Designing a nanobody against a cyanobacterial barstar domain-containing protein

The surface to be covered lay on a barstar (barnase inhibitor) domain-containing protein from Cyanobacteriota. It consisted mainly of β-strands, together with both ends of the chain and a few helical residues, and it mixed aliphatic side chains with polar and charged ones.

Target sequence: MEQITAQPGTKVFYLDGKKINSKQTFLKQAAEAMEIPTYFGANWDAFDECITDLTWCPAQRYVILYNHADIFAQAEPTQYQIALDILNSAKEYWEANHIPLKFLVINK

Starting nanobody: EVQLVESGGGLVQPGRSLTLSCAASGFISDDDAMGWYRQAPGKQRELVAAIQDFVLKYADSVKGRFTISRDNAKNSIYLQMNSLRPEDTALYYCAAGKTFENWDYWGQGTQVTVSS

In silico complex, binder last:
Amino acid sequence: MEQITAQPGTKVFYLDGKKINSKQTFLKQAAEAMEIPTYFGANWDAFDECITDLTWCPAQRYVILYNHADIFAQAEPTQYQIALDILNSAKEYWEANHIPLKFLVINK
Amino acid sequence: EVQLVESGGGLVQPGRSLTLSCAASGFISDDDAMGWYRQAPGKQRELVAAIQDFVLKYADSVKGRFTISRDNAKNSIYLQMNSLRPEDTALYYCAAGKTFENWDYWGQGTQVTVSS
């Protein structure tokens, strides 16, 4: 058996892909994982603002772990691609600010 | 094209510590996974510890005693093994791949023997 953890100073956002098959369930799981202080409307612009803010959970680095991502990808491929675009844009934003943010798909 | 070379194995008494090193020659991306596996006689090769993008994996049997670390500038990973037990006796292999589930390269192994 193995346990997954993160290096000290790392904030981990876990997206349980078994619970994600749509835009709405993705945004719900992301809001829960990121512990957003006030729930925003369930839309991509709000998510983009939150993932590039994160002032309520400061860290030296961030990691998004997303298992079973194929479920969302197959169910709503266009919405899935929008989620990935936002995550990649957030990665670039944070790297430009010298705080690494990584997105890692876990197949199991 | 990528070669992994382990070092640091040896014979130690129970309760003592060892540090294993693995250096990669060739290109390994900072975002690729690297890790340590071990195989004892008569047993299957098992994951010991792995690291990718600040995420760490440990076997339950070694958590709290072993620590994996990575130095991307040196293309190297390390395994600090504390409080060694006879059951840690094994050939320890370094591995690298695109994910924790996709290991493309393996080293030849370094022997660790824990015995009185």

All structures and outcomes here came from computation, and none from experiment. Residues are numbered sequentially along each chain, without an antibody numbering scheme. Every edit was made in the binder, and each mutant was built on and compared with the best design so far, called the template. The first template was the starting nanobody, which could not be placed reliably on the target.

1. With p.Lys57Leu in CDR2, predicted binding went down relative to the template. A flexible, positive side chain became a branched hydrocarbon. Neither design had a dependable position on the target, so contacts could not explain the loss, and lysine stayed.

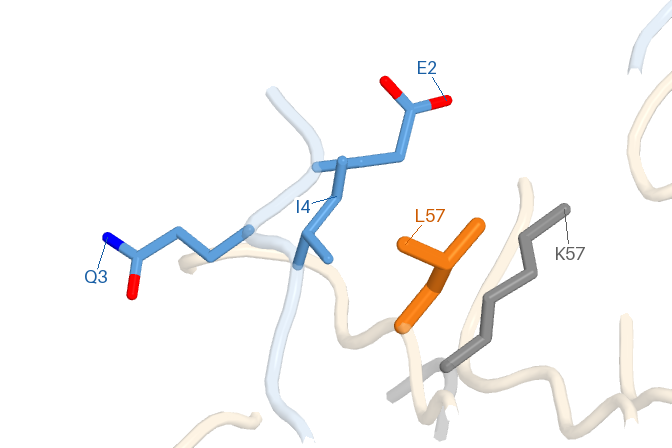
Binder edit p.Lys57Leu, with the old side chain in gray, the new one in orange, and target Glu2, Gln3 and Ile4 in blue. Only one of the repeated predictions is pictured each time, with dashes for its possible hydrogen bonds; the text follows the consensus of the predictions, so the two can differ.

2. The edit p.Lys57Tyr left the binder's modelled hold looser than the template's. This time the charge gave way to an aromatic ring bearing a hydroxyl. The placement remained uncertain, offering no structural reason, and the edit was dropped.

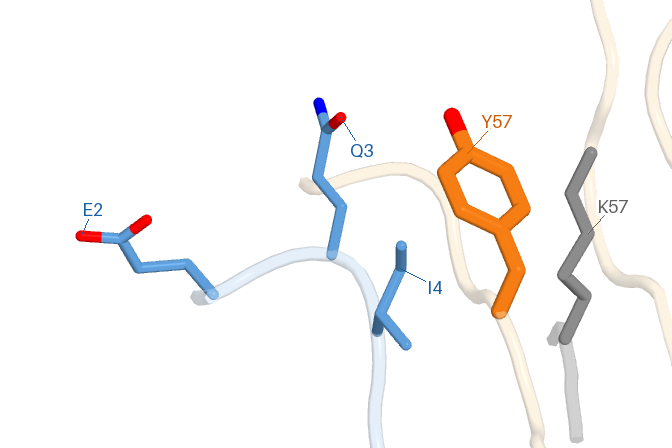
Binder edit p.Lys57Tyr beside target Glu2, Gln3 and Ile4.

3. The affinity of the p.Leu56Met mutant was estimated to be higher than the template's. The nanobody now took a defined position, in which Met56 of CDR2 made a backbone-to-backbone hydrogen bond with target Thr5 and lay against target Ala6 and Gln7. Unbranched methionine may have fitted along this strand more easily than leucine. This mutant became the template.

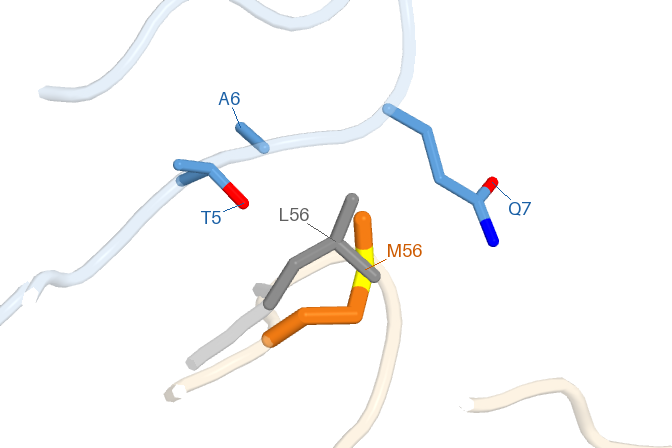
Binder edit p.Leu56Met with target Thr5, Ala6 and Gln7.

4. For p.Phe54Leu/p.Lys57Asn/p.Tyr58Glu, the prediction was far worse. In the template, binder Phe54 touched target Gln7, Arg61, Val63, Pro100 and Lys102, and binder Lys57 touched target Glu2 and Ile4. The backbones of binder Phe54 and Tyr58 bonded to target Gln7 and Gln3, respectively. The mutant had no reliable placement and was discarded, with no single edit identifiable as the cause.

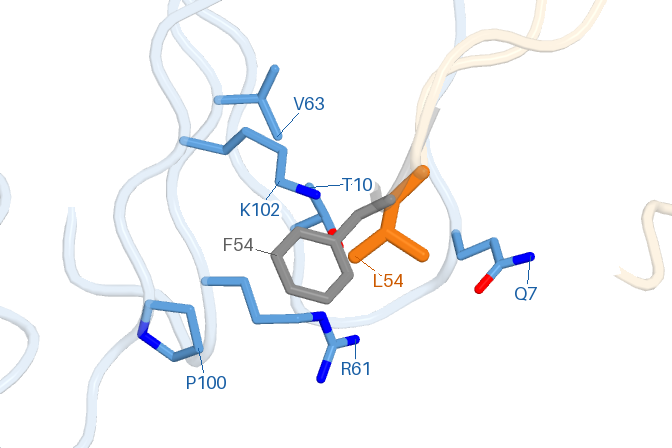
Binder edit p.Phe54Leu among target Gln7, Arg61, Val63, Pro100 and Lys102.

5. With p.Gln52Leu, computed binding fell below the template's. Binder Gln52, in CDR2, had rested against target Leu104. Leucine might seem a natural partner for another leucine, but this mutant could not be positioned with confidence, and the contacts left the loss unexplained. The template was kept.

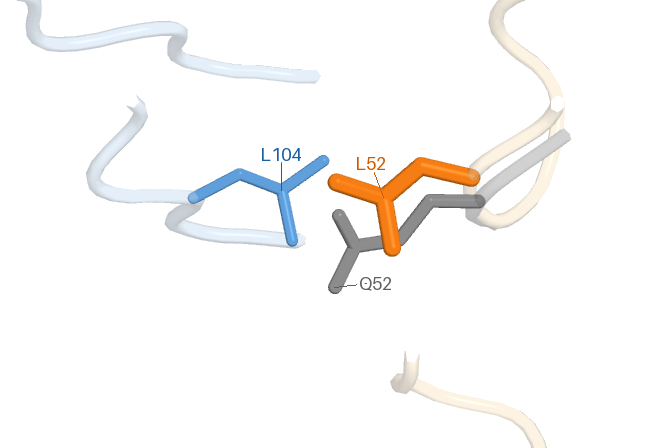
Binder edit p.Gln52Leu next to target Leu104.

6. The edits p.Asp53Ile/p.Lys98Arg/p.Glu101Asp loosened the predicted hold. Binder Asp53 had touched target Lys102. In CDR3, Lys98 had no consistent partner, while Glu101 lay along target Ile106, Asn107 and Lys108 and hydrogen-bonded to the backbone of the last two. The mutant's position was unresolved and the three effects could not be separated, so none of the edits was retained.

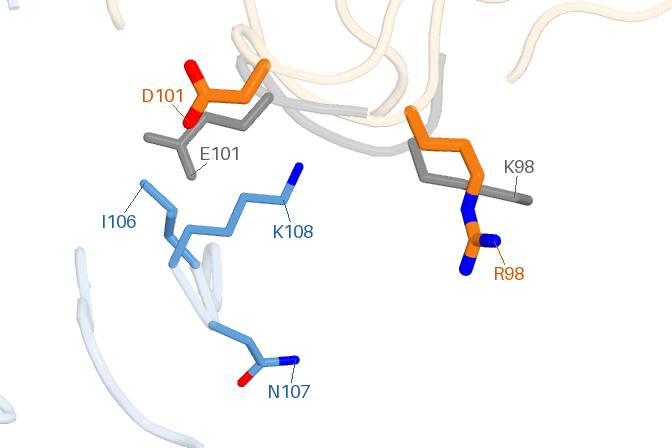
Binder edits p.Lys98Arg/p.Glu101Asp with target Ile106, Asn107 and Lys108.

7. The p.Gln52Trp/p.Asp53Val/p.Phe54Val mutant had a lower estimated affinity than the template. This stretch of CDR2 had covered a patch including target Val63, Lys102 and Leu104. The edits added bulk, removed a charge and took away the phenyl ring all at once, leaving no dependable model of the complex. The mutant was set aside.

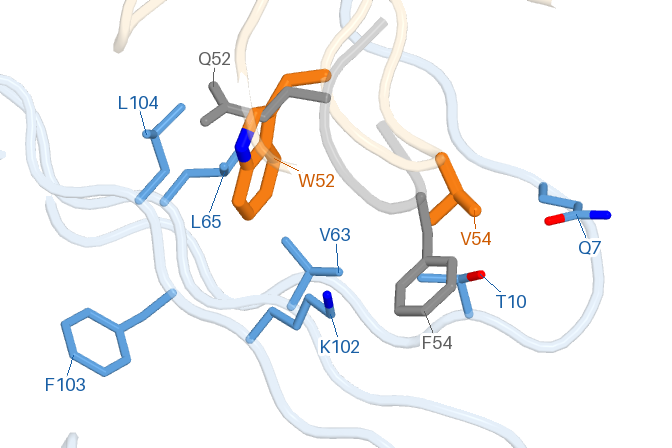
Binder edits p.Gln52Trp/p.Phe54Val near target Gln7, Val63, Leu65, Lys102 and Leu104.

8. For p.Tyr58Lys, the prediction was no real difference. Lysine kept the backbone hydrogen bond to target Gln3, suggesting that the main chain mattered more here than the ring. Elsewhere, binder Lys57 gained a salt bridge to target Glu2, and binder Glu101 lost its bond to the backbone of target Lys108. Tyrosine stayed in the template.

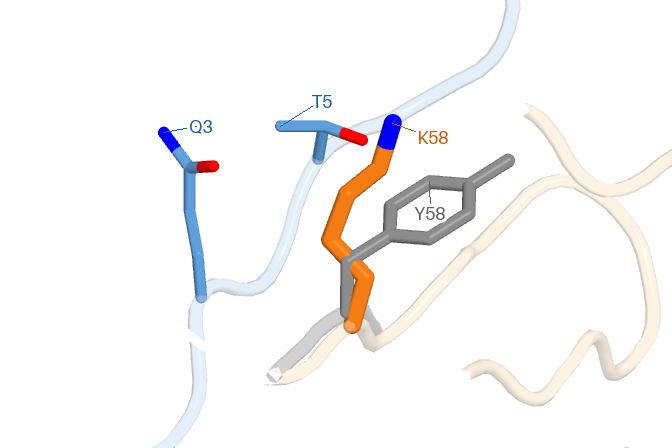
Binder edit p.Tyr58Lys alongside target Gln3 and Thr5.

9. With p.Phe54Ile, predicted binding dropped far below the template's. The flat ring had spread over a patch including target Arg61, Val63 and Pro100, whereas the isoleucine mutant had no clear placement. Hydrophobic character alone was apparently insufficient, and branching close to the backbone may have fitted this site poorly. The edit was rejected.

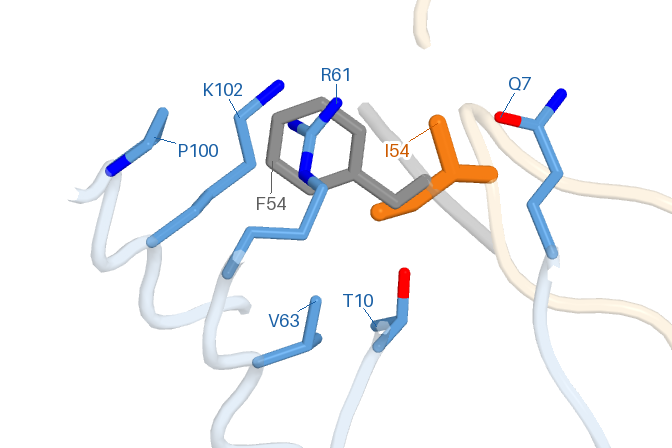
Binder edit p.Phe54Ile among target Gln7, Arg61, Val63, Pro100 and Lys102.

10. The edit p.Asp31Asn left the modelled hold looser. Binder Asp31, in CDR1, had formed salt bridges with target Lys91 and Lys102; with asparagine, the complex became uncertain. Because asparagine is similar in size but neutral, loss of the charge was the likely cause. Aspartate was retained.

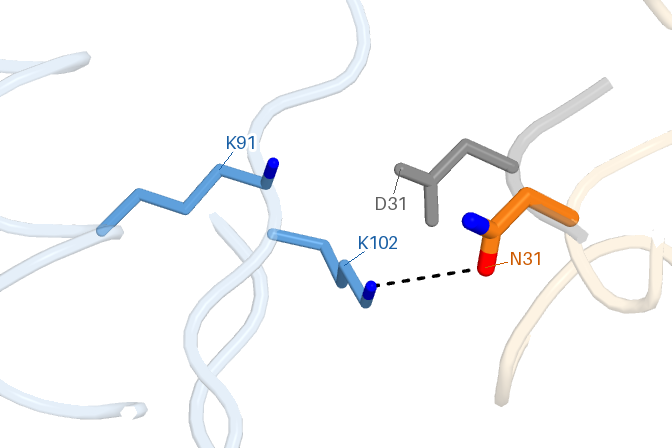
Binder edit p.Asp31Asn with target Lys91 and Lys102.

11. The affinity of the p.Phe54Gly/p.Lys57Leu/p.Glu101Asp mutant was estimated to be far higher than the template's. Binder Gly54 gave up the ring's packing but kept the backbone bond to target Gln7, and binder Leu57 lay against target Ile4. Binder Asp101 formed a salt bridge with target Lys108 in place of a bond to its backbone. Binder Asp53, Asp60 and Phe100 gained contacts with target Arg61, Gln3 and Leu65, respectively, while binder Val55 left target Leu104. No edit could be credited alone, and Leu57 by itself had fared worse in the starting nanobody. All three entered the template.

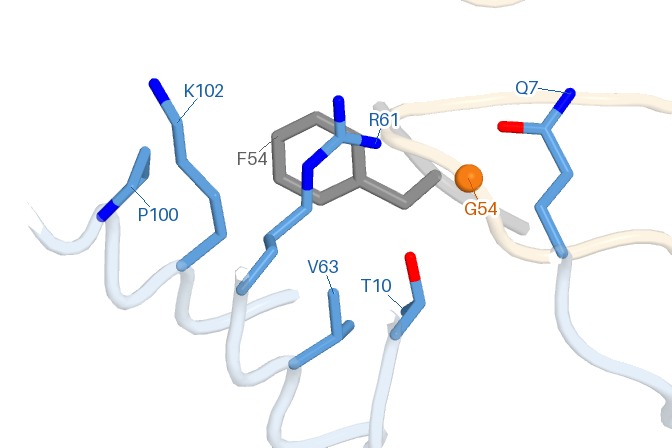
Binder edit p.Phe54Gly with target Gln7, Arg61, Val63, Pro100 and Lys102.

12. For p.Asp101Glu, the prediction was worse. Glutamate still touched target Ile106 and Asn107 but lost the salt bridge to target Lys108, and the backbone of binder Phe100 lost its bond to that lysine too. This reversal isolated one of the preceding edits: with charge unchanged, the shorter side chain seemed to position its carboxylate better. Asp101 stayed.

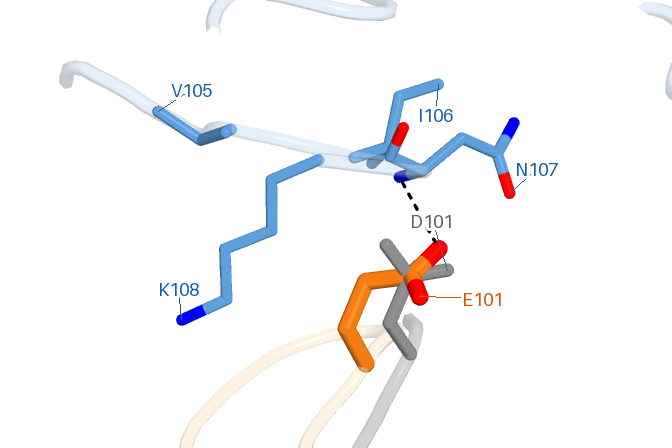
Binder edit p.Asp101Glu beside target Val105, Ile106, Asn107 and Lys108.

13. With p.Leu57Tyr, computed binding went down. Tyrosine reached target Gln3 as well as Ile4, but binder Leu47, Lys63 and Phe100 lost contacts with target Glu2, Gln3 and Lys108, respectively. The larger ring may have won its extra contact by disturbing the fit elsewhere. Leucine was kept.

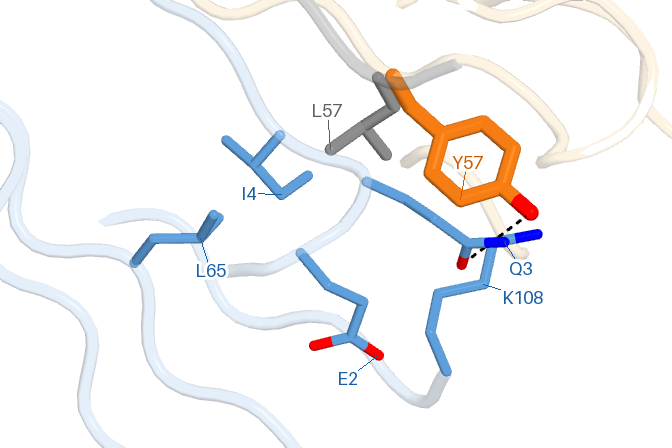
Binder edit p.Leu57Tyr with target Glu2, Gln3, Ile4, Leu65 and Lys108.

14. The edit p.Asp101Thr left the predicted hold far looser. Threonine touched only target Ile106. The hydrogen bond to target Asn107 and the salt bridge to target Lys108 disappeared, as did the bond from binder Phe100 to that lysine. A neutral, branched side chain apparently could not secure the target's C-terminal end, and the template stood.

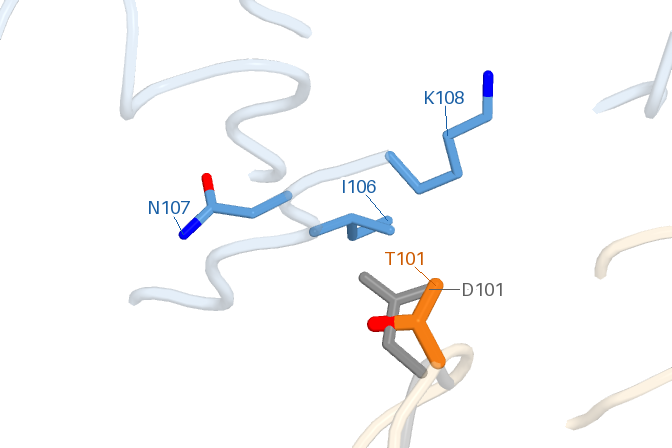
Binder edit p.Asp101Thr near target Ile106, Asn107 and Lys108.

15. The p.Gln52Leu mutant, made on the current template, had a far higher estimated affinity. Leucine packed against target Lys102 as well as Leu104, plausibly matching their hydrocarbon portions, and the nanobody shifted. Binder Tyr37 bonded to the backbone of target Lys108, binder Leu47 moved from target Glu2 to Ile106, and binder Val55 reached target Ala6. Backbone bonds from binder Asp53 and Gly54 to target Arg61 and Gln7 were lost. The same edit had been unfavorable in mutant 5, so its value depended on one or more of the changes at binder positions 54, 57 and 101. This mutant became the template.

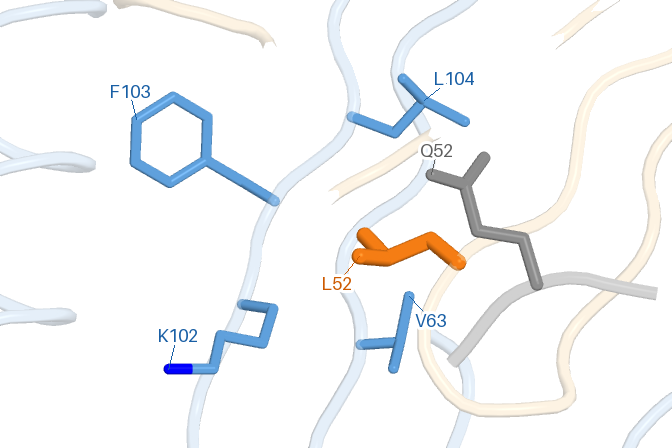
Binder edit p.Gln52Leu with target Val63, Lys102, Phe103 and Leu104.

16. For p.Leu52Lys, the prediction was far worse. Lysine still touched target Leu104 but no longer target Lys102, whose like charge may have repelled it. The nanobody shifted, recovering the backbone bonds of its Asp53 and Gly54 while losing the recent contacts of its Tyr37, Leu47 and Val55. Leucine stayed.

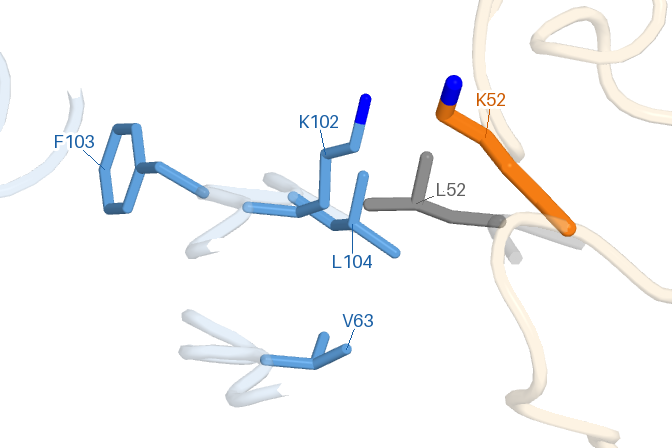
Binder edit p.Leu52Lys beside target Val63, Lys102, Phe103 and Leu104.

17. With p.Asp53Tyr/p.Val55Glu/p.Lys98Leu, predicted binding fell sharply. Binder Tyr53 lay against target Arg61, Val63 and Pro100, whereas aspartate had only grazed the surface. Binder Glu55 bonded to the backbone of target Ala6 and Gln7 but gave up valine's packing with target Val12, Val63 and Leu65. Binder Leu98 lost lysine's contacts with target Leu104 and Val105, and binder Met56 lost its bond to target Thr5. Lost nonpolar packing may have outweighed the new contacts, though no edit was tested alone. The mutant was discarded.

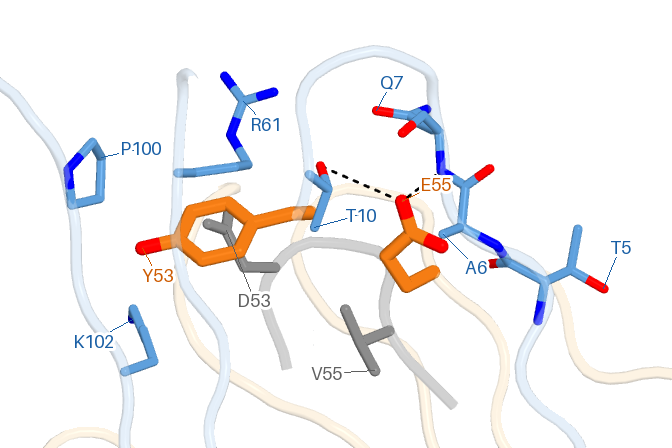
Binder edits p.Asp53Tyr/p.Val55Glu with target Ala6, Gln7, Thr10, Arg61 and Pro100.

18. The edit p.Leu52Arg left the modelled hold far looser than the template's. Like lysine, arginine kept target Leu104 and lost target Lys102. The nanobody shifted, and binder Tyr37, Leu47 and Val55 again lost their contacts with target Lys108, Ile106 and Ala6. New backbone bonds to target Met1 and Gln7 did not compensate. A long, positive side chain seemed ill suited here, and the edit was dropped.

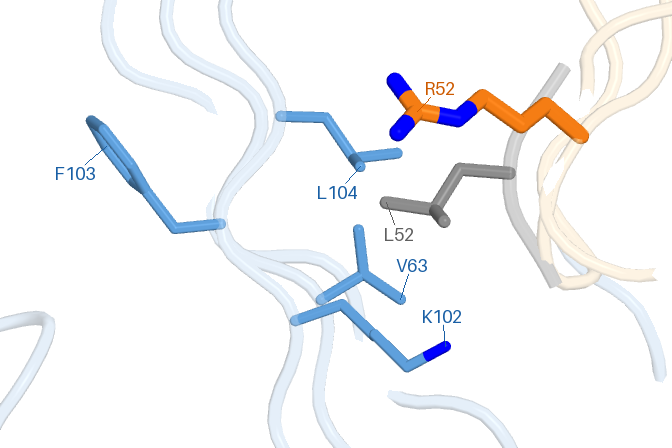
Binder edit p.Leu52Arg near target Val63, Lys102, Phe103 and Leu104.

The best design overall was mutant 15, carrying p.Gln52Leu/p.Phe54Gly/p.Leu56Met/p.Lys57Leu/p.Glu101Asp. It was predicted to bind far better than the starting nanobody, and its interface was modelled with confidence.

Final sequence: EVQLVESGGGLVQPGRSLTLSCAASGFISDDDAMGWYRQAPGKQRELVAAILDGVMLYADSVKGRFTISRDNAKNSIYLQMNSLRPEDTALYYCAAGKTFDNWDYWGQGTQVTVSS

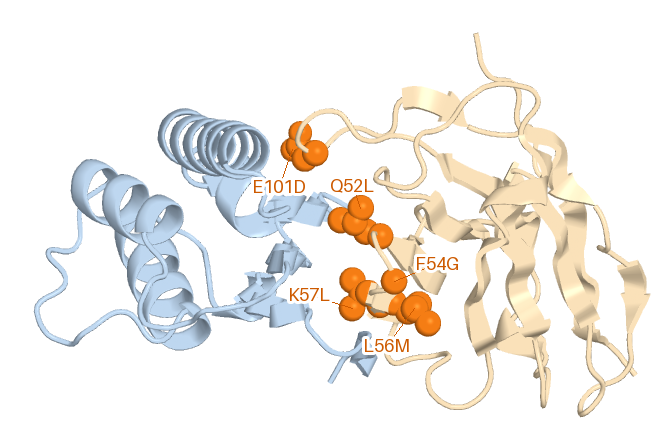
The final complex, with the target in pale blue, the binder in pale orange, and side chains that differ from the start as orange spheres.

The predictions favored a binder that engaged both ends of the target chain and the nonpolar strand surface between them. At the N-terminal strand, binder Met56 and Tyr58 paired through their backbones with target Thr5 and Gln3, while binder Leu57 covered target Glu2 and Ile4. Methionine was preferred to leucine at 56 and leucine to tyrosine at 57, whereas 58 tolerated lysine. In the middle, compact aliphatic side chains carried the contact: binder Leu52 against target Lys102 and Leu104, and binder Val55 against target Ala6, Val12, Val63 and Leu65.

Toward the target's C-terminus, the predictions favored a short acid at binder position 101. In the final model this aspartate hydrogen-bonded to target Tyr80 and Asn107, while binder Tyr37 held target Lys108. Binder Lys98 and Trp103 added packing against target Leu104, and binder Phe100 against target Leu84 and Asn88.

The choices to avoid in the binder were a positive charge at 52, isoleucine at 54, tyrosine at 57, glutamate or threonine at 101 and, at least in the earlier template, asparagine at 31. Glycine at 54 was supported only in combination, and leucine at 52 was favored only once Gly54, Leu57 and Asp101 were present, so the predictions favored these residues as a set.